Scientist: The target is CCR4-NOT transcription complex subunit 3 like protein, from Protostomia.

Target sequence: MQIRREIERCLKKVSEGVETFEDIWQKVHNATNTNQKEKYEADLKKEIKKLQRLRDQIKTWMASIKN

Starting antibody Fv, numbered sequentially along each chain: VH: QVQLVQSGAEVKKPGSSVKVSCKASGGSLSNSRVSWVRQAPGQGLEWMGWISVRRGRTNYAQKFQGRVIITADESSNTAYMELNSLKSEDTAVYYCAKEDFDFTISDELIIYYYLAIWGQGTMVTVSS VL: DIVLTQTPLSLPVSLGDQASISCRSSQSLLDGDGDNYLHWYLQKPGQSPKLLIYKASNRASGVPDRFSGSGSGTDFTLKISRVEAEDLGVYFCSQSNGYLPYTFGAGTKLELK

In silico complex, binder last:
């Protein structure tokens, strides 16, 4: 498996995830009722966890090619 | 490696409008912000606004609110800046810049943006 | 708006000198998790600006290690350990708080004596 190609694929996913996070963040701040706000806050938490996994995976791959 | 190529220099009369293009190659703008920054002759840098290309969200500096329109066409990988009601004070080099980011995660996600890649600049001269 | 004040505005040097450029912010740039929203750009004569340092101390790709950034909160410094001819130009500090307009310092011109 080409580790560099996997890193590039994950970096693209990180960029897309940041834009998705910013969209959801805006929806939380524009929400007009409590149920809607809670749904978007849950969606934010899911997106943050996804970004965290992607960063951890990239760090692992970067460490493996450093040597 | 992303490169930004801007449209050519323009000479405009007061009261008219200008639209500058910024085309990316070597990478997509879709998941990026593009900022526009201008520099009057012999002066410093002045941020005008950004666009989130795929999402269409914009943020304009208050000084330009109502006069600037920043747009993007994802399919052509091109961002645009239009400045209306031109004055002689708008004579400047106009730059586009692709933003990059870093982020940290603790209890919240914090995103840090910076102007990573700049276009070559477009001179706009406003004179009667 | 956050005002960034650079000193000096002009910095004459000889090749091989050390150079030090200051940027002071009207508000703390240490928001969030302890990182600083302060970046440095170099504009060489006749060229567009180029990213040099992001988040106060991180060198951008391809930037030589003779460039270093330091500071936190309101006081930041860019140092060049040994000035080379390719380093001449105007240095700008900038801040990009995601909720406020991005702003730039007035610039510091690094030039030969």
């Amino acid at each position: 498996m080409q580790i560099r190609r996997e890193i590039e694929r994950c970096l693209k996913k990180v960029s897309e995830g940041v834009e998705t996070f910013e969209d959801i963040w805006q929806k939380v701040h524009n929400a007009t009722n409590t149920n809607q706000k809670e749904k978007y806050e849950a969606d934010l938490k899911k997106e943050i966890k996804k970004l965290q996994r992607l960063r951890d995976q990239i760090k692992t791959w970067m460490a493996s090619i450093k040597n | 490696q992303v490169q930004l190529v801007q449209s050519g220099a323009e000479v405009k009369k007061p009261g008219s409008s200008v639209k500058v293009s910024c085309k990316a190659s070597g990478g997509s703008l879709s998941n990026s912000r593009v900022s526009w920054v201008r520099q009057a002759p012999g002066q410093g840098l002045e941020w005008m606004g950004w666009i989130s290309v795929r999402r269409g969200r914009t943020n304009y500096a208050q000084k330009f609110q109502g006069r600037v329109i920043i747009t993007a066409d994802e399919s052509s990988n091109t961002a645009y800046m239009e400045l209306n009601s031109l004055k002689s004070e708008d004579t400047a080099v106009y730059y586009c810049a692709k933003e990059d980011f870093d982020f940290t995660i603790s209890d919240e996600l914090i995103i840090y943006y910076y102007l990573a890649i700049w276009g070559q600049g477009t001179m706009v001269t406003v004179s009667s | 708006d956050i005002v960034l004040t650079q000193t000096p505005l002009s910095l004459p040097v000889s090749l091989g000198d050390q150079a030090s450029i200051s940027c002071r912010s009207s508000q703390s740039l240490l928001d969030g998790d302890g990182d600083n929203y302060l970046h440095w750009y170099l504009q060489k004569p006749g060229q567009s600006p180029k990213l040099l340092i992001y988040k106060a101390s991180n060198r951008a790709s391809g930037v030589p290690d003779r460039f270093s950034g330091s500071g936190s909160g309101t006081d930041f410094t860019l140092k060049i350990s040994r000035v080379e001819a390719e380093d001449l130009g105007v240095y700008f500090c900038s801040q990009s708080n995601g909720y406020l307009p991005y702003t730039f310092g007035a610039g510091t011109k690094l030039e030969l004596k």

Colleague: All structures and binding outcomes here are computed predictions, unsupported by any experiment.

Scientist: What does heavy L109V do?

Colleague: It is predicted to diminish binding. The leucine, in CDR-H3, rests against target F21 and I48. Valine is a carbon shorter and may reach them less well, though the mutant cannot be placed reliably.

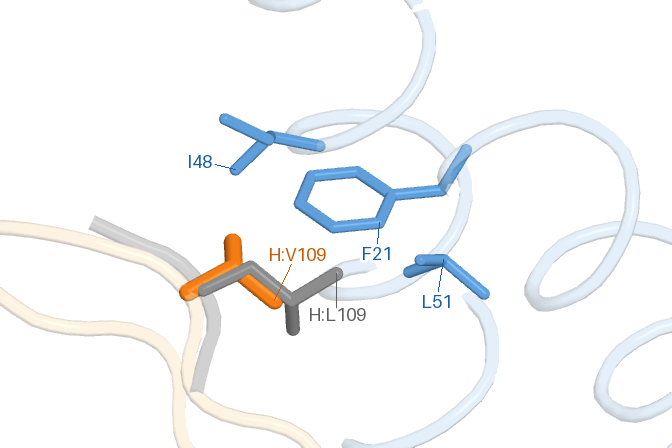
Heavy L109V near target F21, I48 and L51, with the old side chain gray, the new one orange and target residues blue. In every panel, a dashed line is a polar contact in that particular model; the discussion ignores those that don't recur across predictions.

Scientist: And heavy R57P?

Colleague: That is inferior to the start by the score. This CDR-H2 arginine forms salt bridges with target E19, E22 and D23. The mutant's pose is uncertain, but proline removes the charge and constrains the backbone, and either could matter.

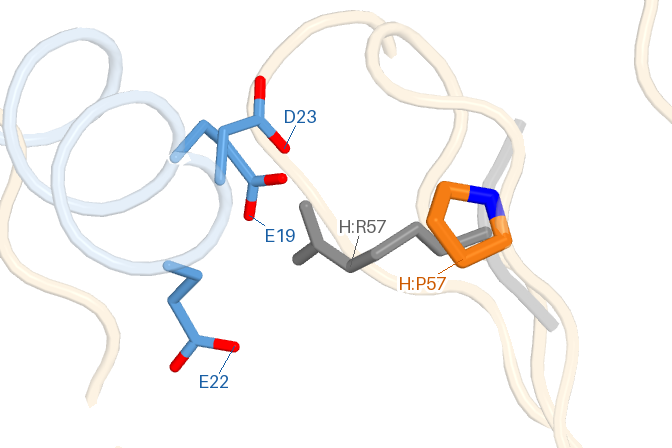
Heavy R57P laid onto the earlier pose, beside target E19, E22 and D23.

Scientist: How about heavy R33H+L109W?

Colleague: Predicted binding diminishes sharply, so the start remains the current lead. Heavy R33, in CDR-H1, pairs with target E22, a salt bridge that mostly neutral histidine would struggle to keep. Tryptophan might also crowd target F21 and I48. No dependable pose emerges, and the two effects cannot be separated.

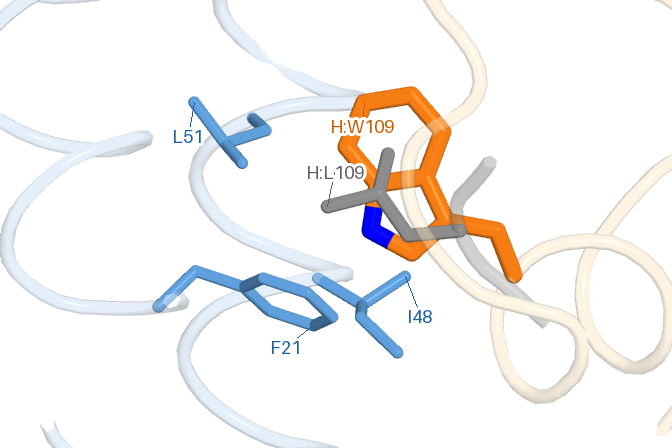
Heavy L109W with target F21, I48 and L51.

Scientist: What comes of heavy S52Y+I111V?

Colleague: The pair is superior by the score and becomes the current lead. In CDR-H2, serine's hydrogen bond to target E19 gives way to a tyrosine that lies against target E16 and E19 and hydrogen-bonds to E16. In CDR-H3, isoleucine touches target V18, F21 and E22, whereas valine keeps only V18. Elsewhere, heavy R33 gains a salt bridge to target E19, heavy N31 shifts its packing to target K12, and heavy F101 leaves target V18. Neither swap can be credited alone.

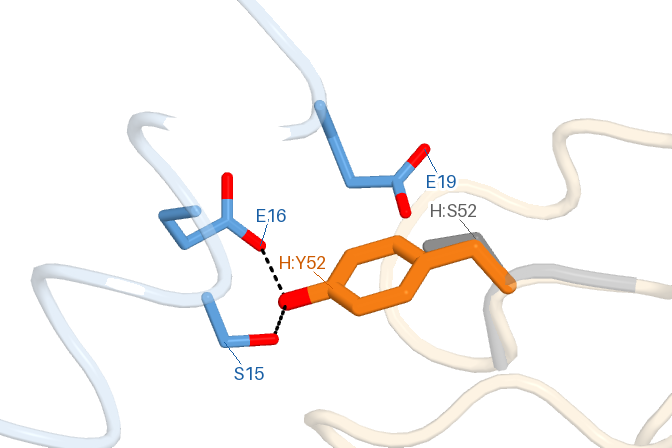
Heavy S52Y near target S15, E16 and E19, with the old binder laid onto the new pose.

Scientist: From there, what about heavy R55T+F103W?

Colleague: By the score, it is far inferior. Heavy R55, in CDR-H2, makes salt bridges with target E16 and D23 and hydrogen bonds to target T20 and the E16 backbone. Heavy F103, in CDR-H3, leans on target V14. Threonine lacks arginine's reach and charge, and tryptophan may be too bulky, but the mutant has no trustworthy pose to check.

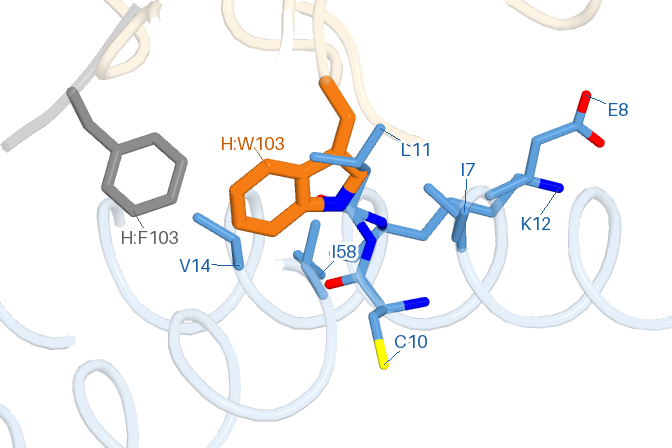
Heavy F103W laid onto the earlier pose, with target residues including L11, K12 and V14.

Scientist: And heavy R55K alone?

Colleague: It is predicted to diminish binding, and its placement is unclear. Lysine keeps the positive charge, so I infer that arginine's branched tip matters too, with its capacity for several hydrogen bonds around target E16 and T20.

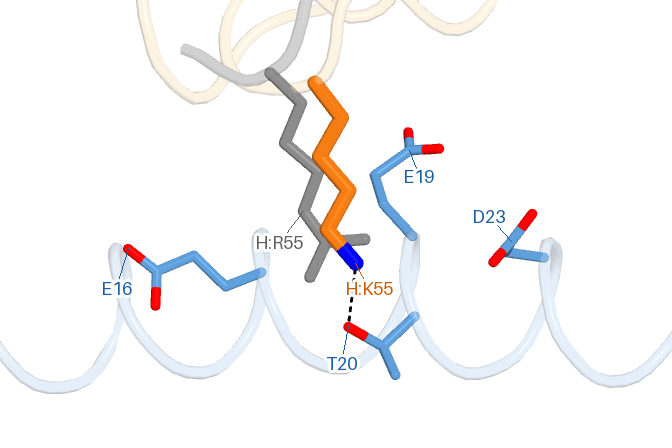
Heavy R55K beside target E16, E19, T20 and D23.

Scientist: What happens with heavy F103V?

Colleague: It is predicted to boost binding and joins the current lead. Phenylalanine sits against target V14, while valine only grazes target V14 and V18. Heavy I105 gains contact with target R55, and heavy Y113 with target E22, although heavy N31 loses a backbone hydrogen bond to target S15. Perhaps the smaller residue lets the rest of the loop settle.

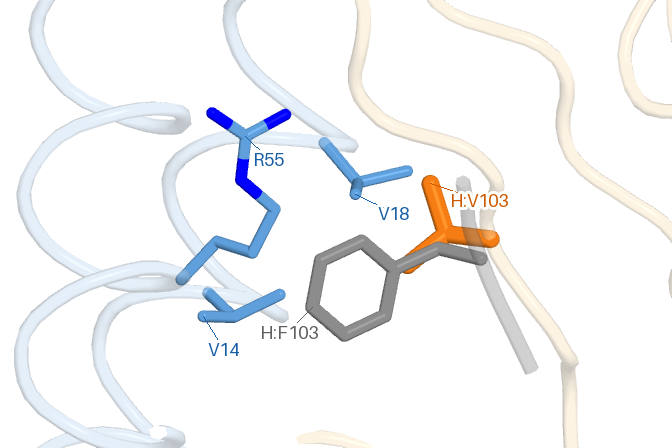
Heavy F103V with target V14, V18 and R55.

Scientist: How does heavy R33W fare?

Colleague: It is far inferior by the score. The arginine bridges to target E19 and E22, while the mutant finds no convincing pose. A bulky neutral ring probably cannot replace a positive charge beside those acids.

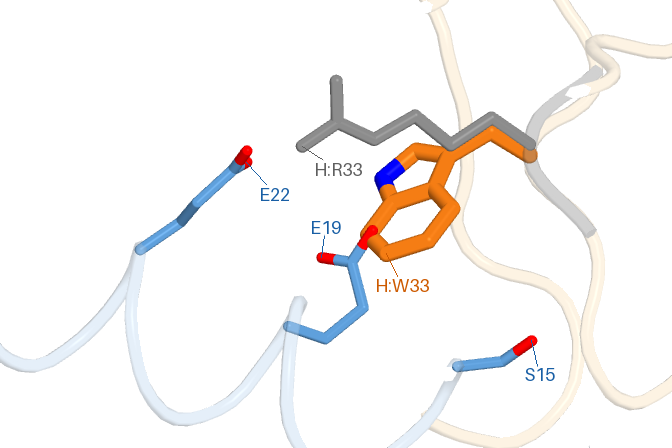
Heavy R33W laid onto the earlier pose, near target S15, E19 and E22.

Scientist: What does heavy L109V do on the current lead?

Colleague: Here it is superior by the score, and it is kept. Leucine touches target V18, F21 and L51; valine touches target F21, I48 and L51, and heavy V103 now settles against target V18. The same swap is unfavorable in the starting design, so the intervening swaps presumably change how the loop meets this hydrophobic patch.

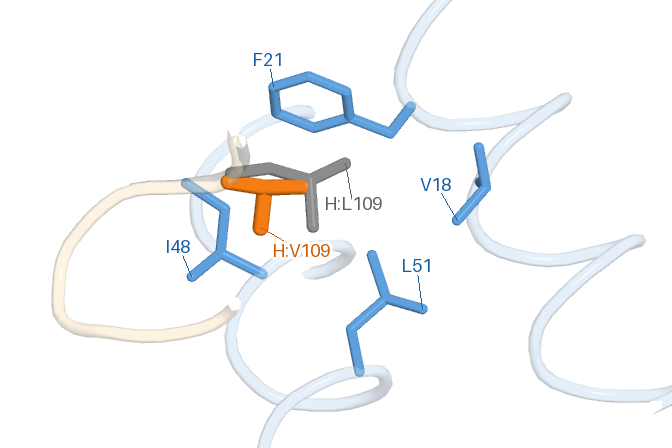
Heavy L109V among target V18, F21, I48 and L51.

Scientist: And heavy R33N + light G98I?

Colleague: Together they are predicted to diminish binding greatly, leaving the pose unresolved. Asparagine cannot reproduce the salt bridge from heavy R33 to target E19. Light G98, in CDR-L3, only skims target E22, and isoleucine might crowd that loop. Either swap could contribute.

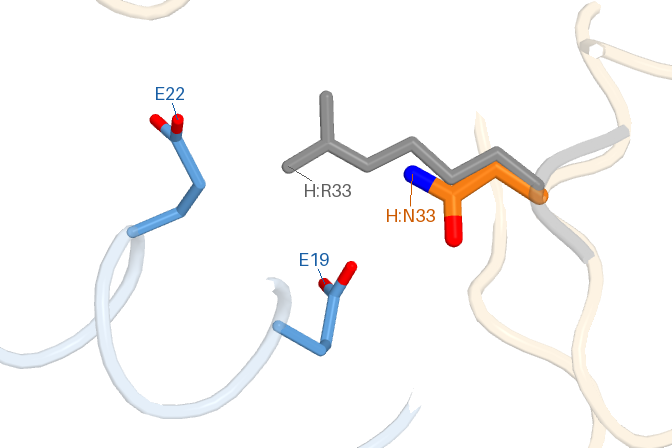
Heavy R33N laid onto the earlier pose, beside target E19 and E22.

Scientist: What about heavy D107E?

Colleague: It is about level by the score, so the current lead stands. Both acids merely brush target I48 and Q52 from CDR-H3, which may be why the extra length matters so little.

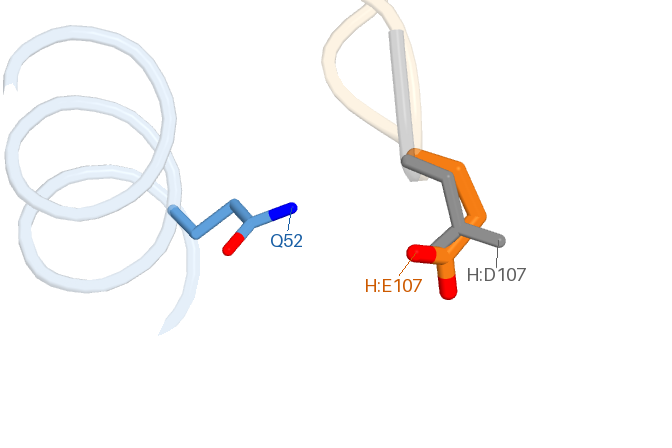
Heavy D107E near target Q52.

Scientist: And heavy R57A?

Colleague: Expected binding diminishes. Arginine forms salt bridges with target E19 and D23, whereas alanine makes no lasting contact. Since both alanine and proline fall short here, losing the long, charged side chain is the likely common cause.

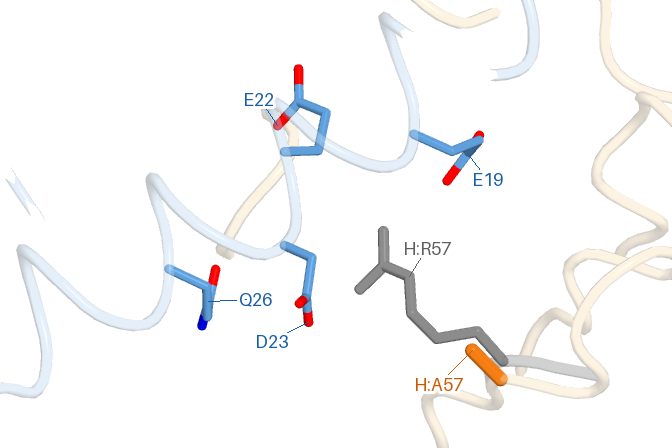
Heavy R57A with target E19, E22, D23 and Q26.

Scientist: How does heavy R33Y + light G98T compare?

Colleague: That mutant is far inferior by the score and cannot be positioned with confidence. Tyrosine gives up the charge facing target E19, while threonine adds bulk where glycine scarcely meets target E22. The lost arginine is a plausible cause, given heavy R33W, but the light swap's share is unknown.

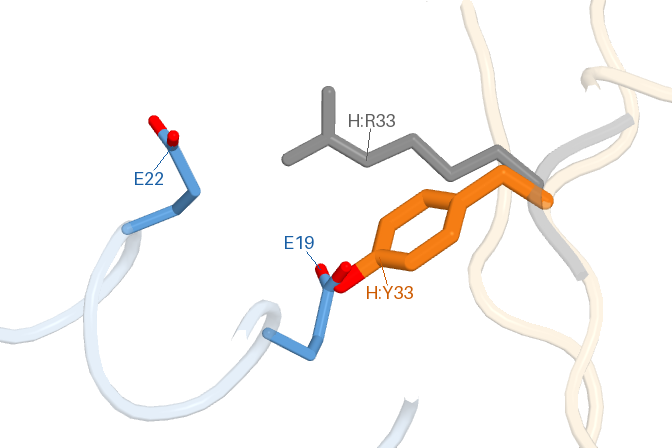
Heavy R33Y laid onto the earlier pose, near target E19 and E22.

Scientist: What follows from heavy N31L+Y113H?

Colleague: It is predicted to boost binding, and both swaps enter the current lead. In CDR-H1, asparagine touches target K12 and hydrogen-bonds to target E16; leucine instead lies along target K12, S15 and E16. In CDR-H3, histidine keeps tyrosine's contact with target E22 and adds a hydrogen bond to it. These gains may outweigh the losses, as heavy R33 gives up its bridge to target E19 and heavy Y52 lets go of target E16. Which swap matters more is unresolved.

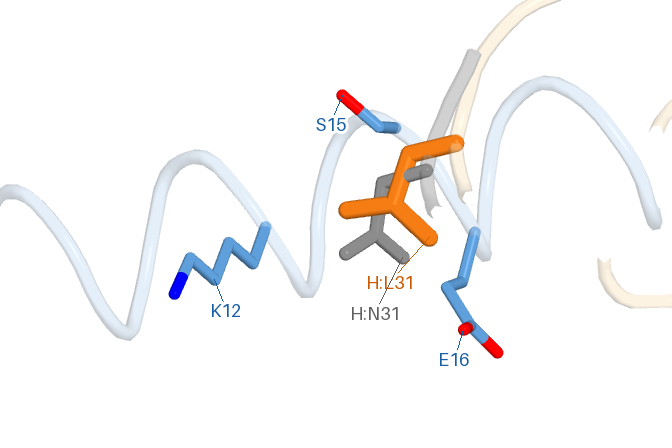
Heavy N31L beside target K12, S15 and E16.

Scientist: And heavy I105E?

Colleague: Predicted binding diminishes steeply. This CDR-H3 isoleucine nestles against target L51, Q52 and R55, and its backbone hydrogen-bonds to that arginine. Glutamate might seem a natural partner for target R55, yet no reliable pose appears. The site probably needs nonpolar packing more than an opposite charge.

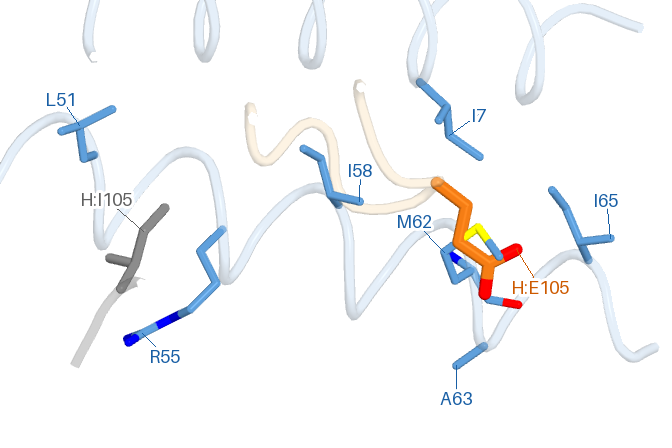
Heavy I105E laid onto the earlier pose, with target residues including L51, R55 and I58.

Scientist: What about heavy R55L+F101P?

Colleague: By the score it is far inferior. Leucine loses the arginine's hydrogen bonds to target T20 and the E16 backbone, and hardly reaches target E19. In CDR-H3, proline loses phenylalanine's packing against target S15 and V18. The pose also shifts, costing contacts with target E16, E22 and H29. Either swap could be responsible.

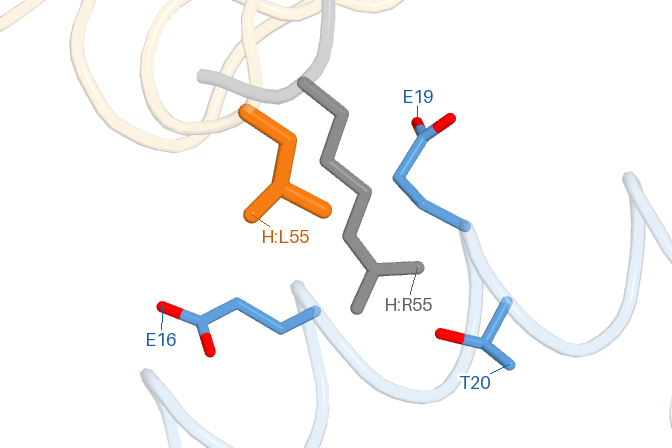
Heavy R55L near target E16, E19 and T20.

Scientist: Which design comes out best overall?

Colleague: The one carrying heavy N31L+S52Y+F103V+L109V+I111V+Y113H. It is far superior to the start by the score, and its interface is predicted with confidence.

Its sequence: VH: QVQLVQSGAEVKKPGSSVKVSCKASGGSLSLSRVSWVRQAPGQGLEWMGWIYVRRGRTNYAQKFQGRVIITADESSNTAYMELNSLKSEDTAVYYCAKEDFDVTISDEVIVYHYLAIWGQGTMVTVSS VL: DIVLTQTPLSLPVSLGDQASISCRSSQSLLDGDGDNYLHWYLQKPGQSPKLLIYKASNRASGVPDRFSGSGSGTDFTLKISRVEAEDLGVYFCSQSNGYLPYTFGAGTKLELK

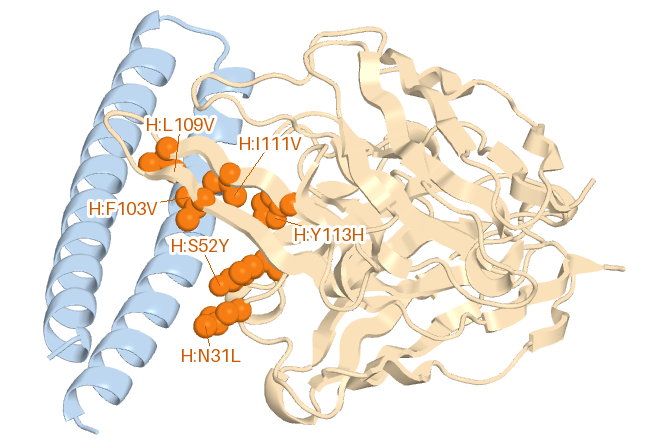
The whole final complex, with the target pale blue, the binder pale orange and side chains that differ from the start as orange spheres.

Scientist: So what does this target want from a binder?

Colleague: The predictions favor arginines facing its acidic helical stretch. Heavy R33 pairs with target E22, heavy R57 with target E19, and the untested heavy R54 with target E16. Heavy R55 supplies hydrogen bonds, and even lysine falls short there.

They also favor nonpolar CDR-H3 residues over the patch around target V18, F21, I48 and L51: heavy F101 and I105, with compact valines at heavy 103, 109 and 111. The preference for heavy V109 depends on the surrounding design. Heavy Y52 with V111, and heavy L31 with H113, are supported only as pairs. Light Y99 adds aromatic contact with target W25 and H29.

The predictions argue against replacing heavy R33, R55 or R57, or putting an acid at heavy 105. Tryptophan at heavy 103 or 109, proline at heavy 101 and larger residues at light 98 also warrant caution, though each appears only alongside a lost arginine.